# A nanobody against bacterial ribosomal protein uL24

The starting design was a 118-residue nanobody that lay across the strands and loops of uL24, a protein of the bacterial large ribosomal subunit. All structures and outcomes here are a model's predictions, plausible but not verified by measurement.

Target: MRIRSGDKVLVIAGKEKGKEGTVDRQLTKENRIVVEGVNFITRHVKPRPGVRQSGRIQQEAPIHISNVVLICNKCSKPMKPKIVFLETGARVRSCPKCQEVIDDAR

Starting binder: QVQLQESGGGLVQAGGSLRLSCTTSGFVSDIEVVSWFRQAPGEEREFVGRIDVSDGSTRYADSVKGRFTISRDNAKNTFYLQMNSLKTEDTAVYYCAARLYDDDWRFWGQGTQVTVSS

Co-folded model of the target and the binder:
Amino acid sequence: MRIRSGDKVLVIAGKEKGKEGTVDRQLTKENRIVVEGVNFITRHVKPRPGVRQSGRIQQEAPIHISNVVLICNKCSKPMKPKIVFLETGARVRSCPKCQEVIDDAR
Amino acid sequence: QVQLQESGGGLVQAGGSLRLSCTTSGFVSDIEVVSWFRQAPGEEREFVGRIDVSDGSTRYADSVKGRFTISRDNAKNTFYLQMNSLKTEDTAVYYCAARLYDDDWRFWGQGTQVTVSS
Repeated sequence: MRIRSGDKVLVIAGKEKGKEGTVDRQLTKENRIVVEGVNFITRHVKPRPGVRQSGRIQQEAPIHISNVVLICNKCSKPMKPKIVFLETGARVRSCPKCQEVIDDAR
Repeated sequence: QVQLQESGGGLVQAGGSLRLSCTTSGFVSDIEVVSWFRQAPGEEREFVGRIDVSDGSTRYADSVKGRFTISRDNAKNTFYLQMNSLKTEDTAVYYCAARLYDDDWRFWGQGTQVTVSS
């Protein structure tokens, strides 16, 4: 899993190409992510029993992970992270351009 | 349903400060995230920042980081956007939006106008 909530991404394909944003959440089974402020759509949701809201609703639609690249939170450059292992055995992501760990060390 | 009402917008000189409020009602105990967005005339809505209700953690767009702060007053079910060092580029309609824990949809407020004059 190479993209996580809180990551900054650059959209590299489609109508949103060139936009940047922070990942809200992943849809891992679909290889898709939701990026805050990117790819807005409007849906009409009909009133039904059990539905909490209805009408015209705006929402960021999911984007396939192949259409984005990560932006390093240390050097601000687009990059493909590498996996490295800390002395504790923890698996973290590292930026190949600035060599910094981009994950929290817990 | 969750209802959101923004307030606190207005005219302010560049370099000044303004605090926006987002008052929530309805299923307020189920709110997972409150976000602020803004939209200038002729532009798409732009993410400003968010607060995760469970732990109070915040994230901000690069354009506002260090100048804007999001906070919450649990006693009033109110979320704040403190805007400092305002620039003319910050002129926009500001919206708050909420997402519930078990709902993929955002609930949007009606927006409040912020105008920053030089």

Numbering runs sequentially along each chain, without an antibody scheme. Binder Arg50 and Arg59 in CDR2, with Arg99 and Arg106 in CDR3, faced the target's acidic Asp24, Glu36 and Glu60. Binder Leu100 and Asp102 met the loop residue Arg52 of the target, while framework residues Phe37 and Trp108 rested on target Phe40. Each mutant was compared with the parent sequence, meaning the best design up to that point.

## CDR3 and the acidic patch

Predicted binding after Asp104Lys was far better than that of the parent sequence. The CDR3 aspartate had only grazed target Arg25 and Gln59, whereas lysine formed a salt bridge with target Glu30. Binder Val2 also gained contacts with target Arg52. The benefit may have come from the new bridge or from removing a negative charge near Glu30. The edit was carried forward.

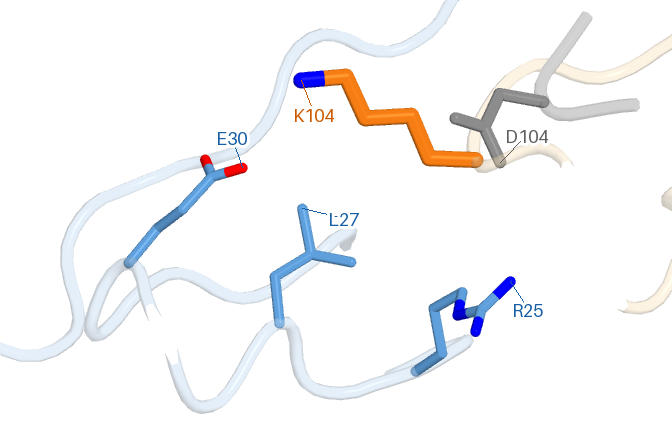
Asp104Lys near target Arg25, Leu27 and Glu30, with the old side chain gray, the new one orange and target residues blue. Throughout, dashed lines are the polar contacts of just the one model drawn; the description keeps to bonds found in a majority of the models.

According to the model, Arg99Thr + Arg106His likely diminished binding greatly. Both arginines had formed salt bridges with target Asp24, and Arg106 another with target Glu60. The mutant could not be placed reliably, so the loss of these charge pairs is only an inferred cause.

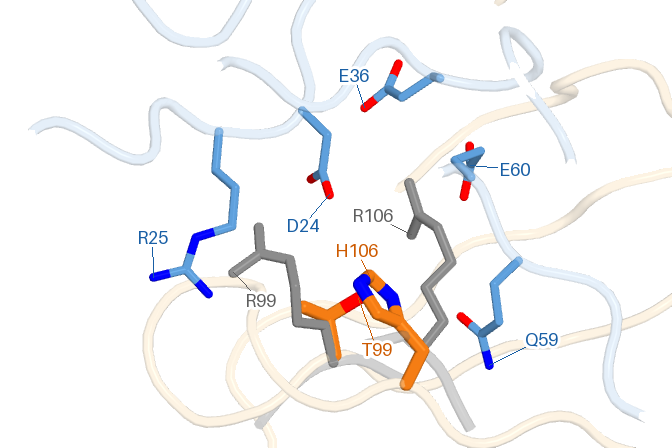
Arg99Thr + Arg106His laid onto the parent's pose, near target Asp24, Arg25 and Glu60.

The model's output for Arg50Asn was impaired binding. The arginine had bridged target Asp24 and Glu36 and hydrogen-bonded to the Asp24 backbone. The shorter, neutral asparagine made just a hydrogen bond to Glu36, apparently unable to span both acids.

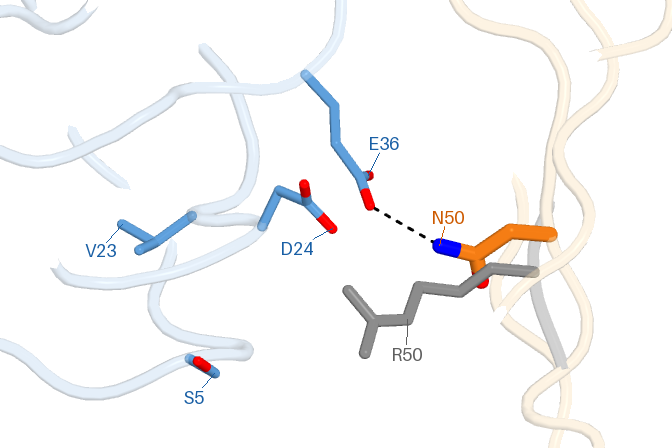
Arg50Asn near target Asp24 and Glu36.

With Glu32Ala + Arg99His in place, the binder was predicted to fall far short of the parent sequence. Glu32 in CDR1 had only brushed target Arg25, and alanine made no stable contact. Histidine lost the salt bridge from position 99 to target Asp24, a plausible cause, although neither edit was tested alone.

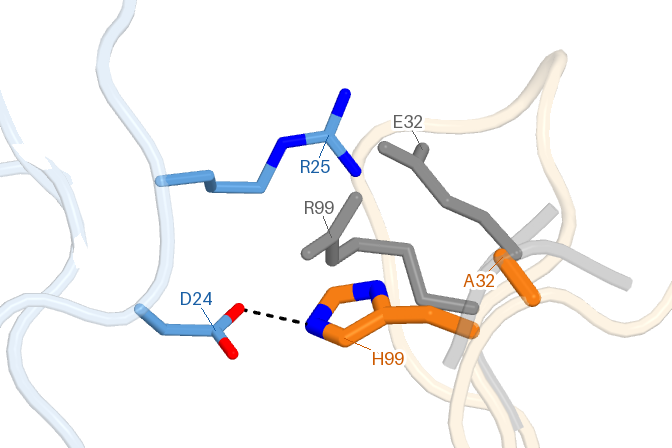
Glu32Ala + Arg99His near target Asp24 and Arg25.

## The CDR3 aromatics and their surroundings

Computed binding for Phe107Tyr was essentially unaltered. Either ring lay against target Arg52 and Gln53, and the added hydroxyl found no partner on the target. The parent sequence kept phenylalanine.

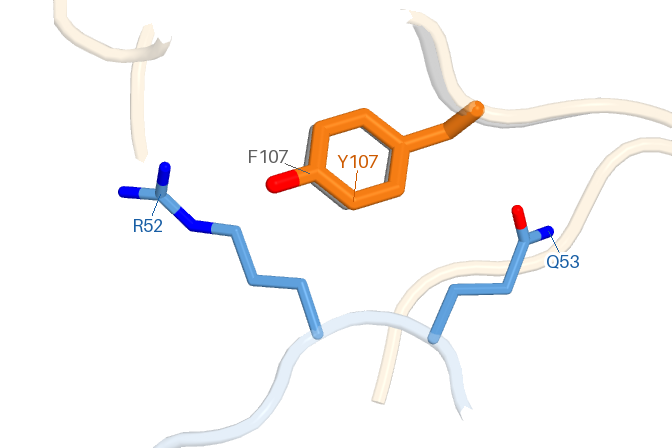
Phe107Tyr near target Arg52 and Gln53.

The Arg50Lys + Phe107Ser mutant was predicted to bind far worse. Lysine kept the bridges to target Asp24 and Glu36 but lost the hydrogen bond to the Asp24 backbone. Serine still touched target Gln53 but no longer Arg52, which also lost its bridge to binder Asp102. Either edit could have contributed.

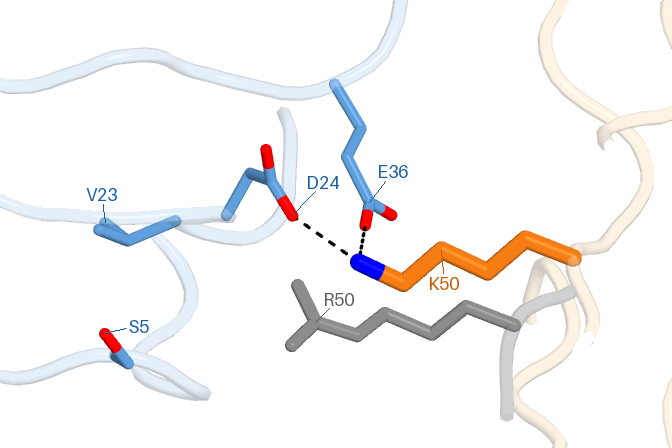
Arg50Lys near target Val23, Asp24 and Glu36.

Modelled binding after Lys104Glu + Trp105Glu was far worse than that of the parent sequence. Position 104 exchanged its bridge to target Glu30 for a backbone hydrogen bond to Arg25. Position 105 gained a bridge to target Arg43 but gave up packing against Arg43 and Gln59. Two added carboxylates probably suited the nearby target acids poorly.

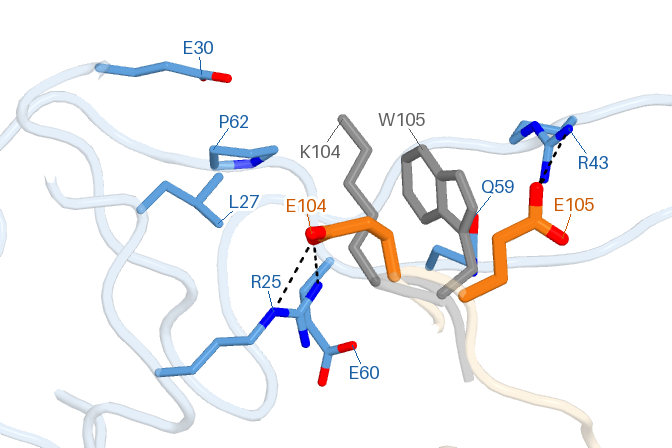
Lys104Glu + Trp105Glu near target Arg25, Glu30, Arg43 and Gln59.

By the model's account, Trp105Leu + Arg106Lys likely enhanced binding. Leucine kept the tryptophan's contact with target Gln59, though not with Arg43. Where arginine had bridged target Asp24 and Glu60, lysine bridged Glu36 and Glu60, packed against Glu60 and retained the backbone hydrogen bond to Gln59. Binder Ser35, Phe37 and Phe47 gained contacts while Val2 lost its own, suggesting a small resettling of the interface. Both edits were carried forward, their separate shares unknown.

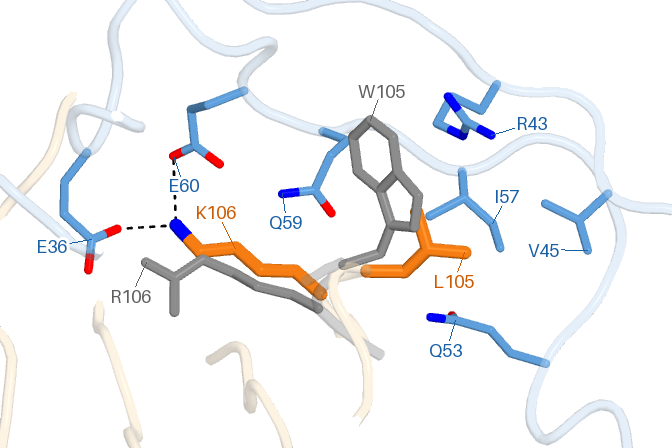
Trp105Leu + Arg106Lys near target Glu36, Arg43, Gln59 and Glu60.

## Around target Asp24, Arg25 and Arg52

For Arg50Glu + Asp103Arg, the model returned severely impaired binding and no dependable placement. Binder Asp103 had only skimmed target Arg52, whereas Arg50 had paired with target Asp24 and Glu36. Repulsion from those acids is a reasonable inference, though an arginine near Arg52 could also have hurt.

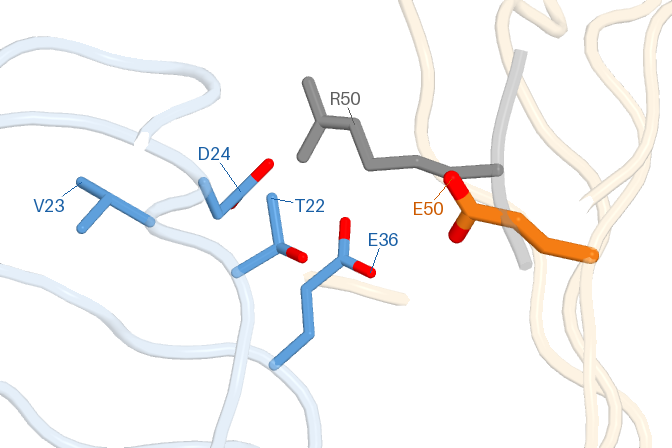
Arg50Glu near target Thr22, Asp24 and Glu36.

Carrying Phe27Asp + Lys104Ser, the binder underperformed the parent sequence in the prediction. Position 27 in CDR1 lost a marginal contact with target Arg52. In this parent, Lys104 lay against target Arg25 and made backbone hydrogen bonds to Arg25 and Gln59. Serine kept the Gln59 bond and added one to target Arg43, but released Arg25. Binder Leu100, Leu105 and Lys106 also lost contacts, suggesting a less well seated CDR3.

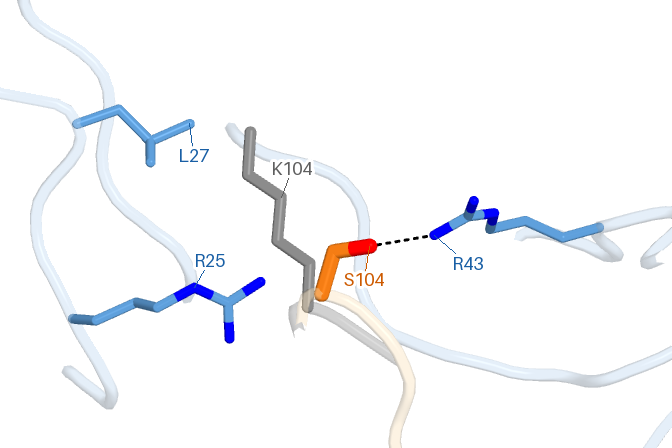
Lys104Ser near target Arg25, Leu27 and Arg43.

The computation for Leu100Asn gave weaker binding. Leucine had packed against target Arg52, which asparagine scarcely reached. An arginine offers a hydrocarbon stem as well as a charge, which may explain the preference for a nonpolar neighbour.

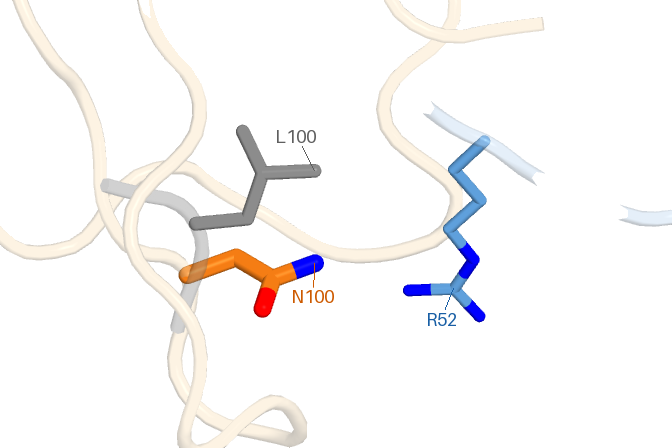
Leu100Asn near target Arg52.

The single mutant Arg50Lys was expected to bind far worse. Lysine bridged target Glu36 but no longer Asp24, and binder Ser35 lost its hydrogen bond to Glu36. Positive charge alone was evidently insufficient, and arginine's broad guanidinium group probably engaged the two acids better.

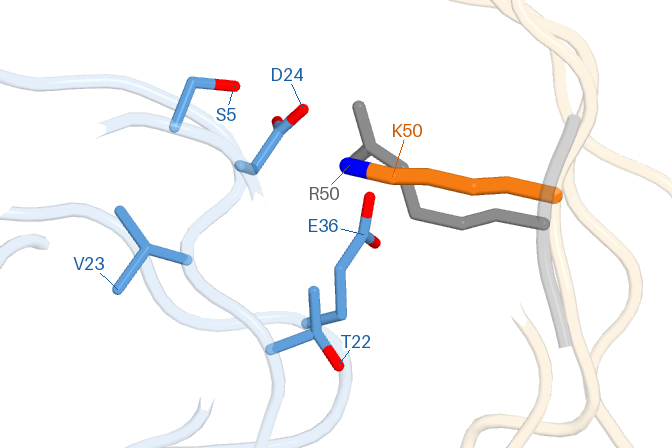
Arg50Lys near target Thr22, Asp24 and Glu36.

Predicted binding after Arg50Asp + Arg99Gly was far below that of the parent sequence. Both arginines had paired with target Asp24, and Arg50 also with Glu36. No trustworthy pose emerged, but removing two positive charges and adding a negative one presumably spoiled the match to this patch.

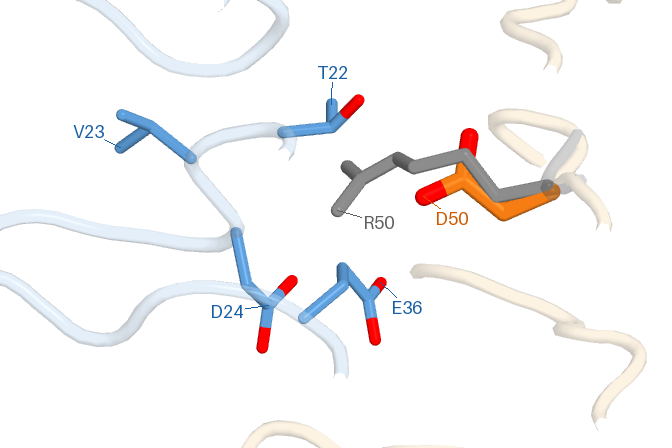
Arg50Asp laid onto the parent's pose, near target Asp24 and Glu36.

## The CDR3 backbone beside target Gln59

The model indicated that Leu105Pro likely reduced binding sharply. Leucine had rested on target Gln59, while proline made only glancing contact with Gln59 and Arg43. Binder Lys104 lost its hold on target Arg25, as did Leu100 on target Arg52. Proline restricts the backbone and may have distorted the loop.

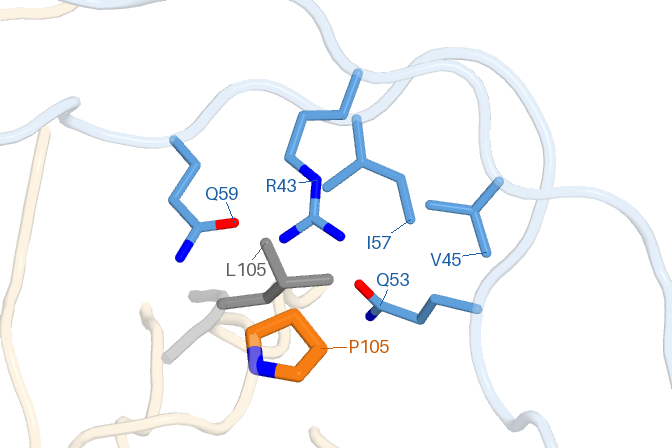
Leu105Pro near target Arg43 and Gln59.

The model's output for Asp30Ser + Leu105Pro was greatly impaired binding. Serine removed a CDR1 salt bridge to target Arg52. Proline preserved the packing against target Gln59 this time, yet binder Leu100 and Lys104 lost the same contacts as before, again pointing to loop shape.

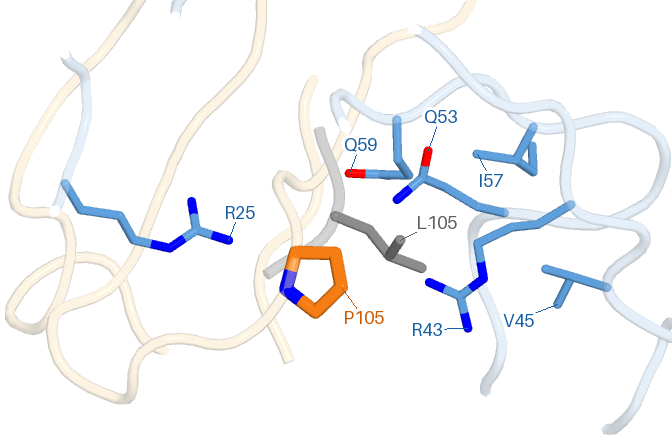
Leu105Pro near target Arg25, Arg43 and Gln59.

With Arg59Gln + Lys104Pro in place, the binder was predicted to outperform the parent sequence. Glutamine still lay against target Gly6 and Thr22, without the arginine's hydrogen bond to the Gly6 backbone. Proline kept both backbone hydrogen bonds to target Arg25 and Gln59 but lost the packing against Arg25, while binder Arg50 gained packing against target Asp24. These contacts do not clearly explain the gain, though proline may have steadied a favorable loop shape. Both edits were carried forward.

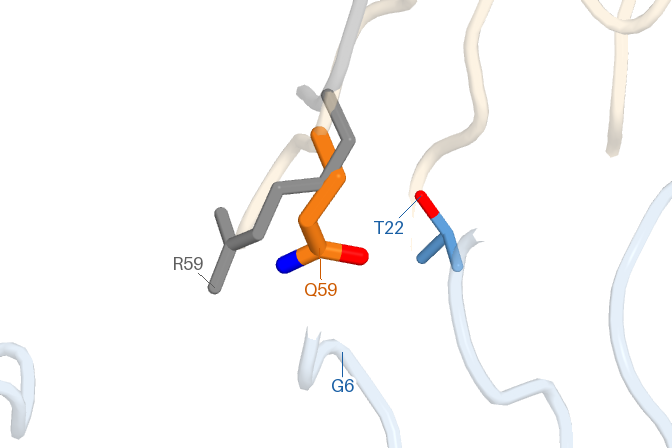
Arg59Gln near target Gly6 and Thr22.

## The acidic patch and the Arg52 loop

Computed binding for Arg50Asn + Phe107Tyr was weaker. Asparagine replaced the bridges and packing at target Asp24 and Glu36 with a hydrogen bond to Glu36, while tyrosine kept the ring's contacts with target Arg52 and Gln53. The earlier single mutants suggest that position 50 was responsible.

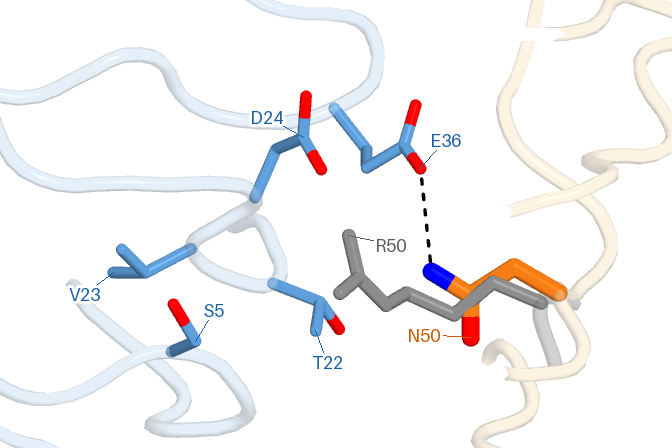
Arg50Asn near target Thr22, Asp24 and Glu36.

The Asp103Tyr mutant was predicted to bind about as well as the parent sequence. In this parent, the aspartate bridged target Arg52, whereas tyrosine made no lasting contact. Binder Leu100 and Asp102 also let go of Arg52, so the contacts do not explain the unchanged outcome. The edit was not kept.

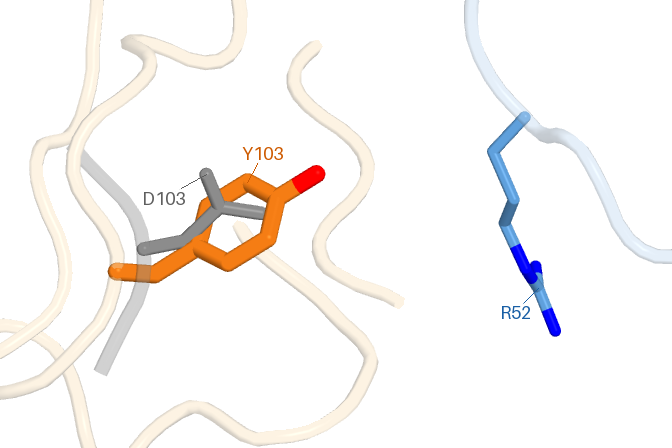
Asp103Tyr near target Arg52.

## The whole interface

The best design carried Arg59Gln + Asp104Pro + Trp105Leu + Arg106Lys relative to the start, and its predicted binding was far better.

Best binder: QVQLQESGGGLVQAGGSLRLSCTTSGFVSDIEVVSWFRQAPGEEREFVGRIDVSDGSTQYADSVKGRFTISRDNAKNTFYLQMNSLKTEDTAVYYCAARLYDDPLKFWGQGTQVTVSS

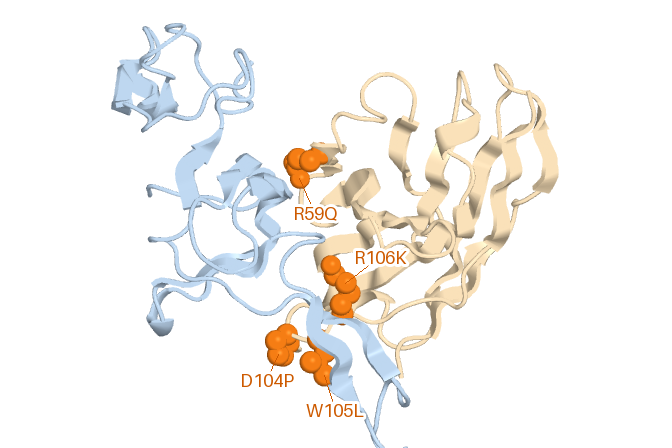
The final complex, with the target pale blue, the binder pale orange and side chains that differ from the start as orange spheres.

The predictions favor a binder that meets target Asp24, Glu36 and Glu60 with well-placed positive side chains. Binder position 50 called specifically for arginine. Arg99 also appeared important, although it was only changed alongside other residues, and lysine served well at 106 when paired with Leu105. Position 59 did not need a charge when accompanied by Pro104.

In CDR3, the predictions favor a residue at 104 that preserves the backbone hydrogen bonds to target Arg25 and Gln59, as proline did. They also favor leucine at 100 and an aromatic ring at 107 against target Arg52, while position 103 was more permissive. The binder's framework aromatics Phe37, Phe47 and Trp108 supplied further packing but were never varied. The changes to avoid are replacing Arg50, even with lysine, stripping positive charge from opposite the acidic patch, and placing asparagine at 100, an acid at 104 or proline at 105.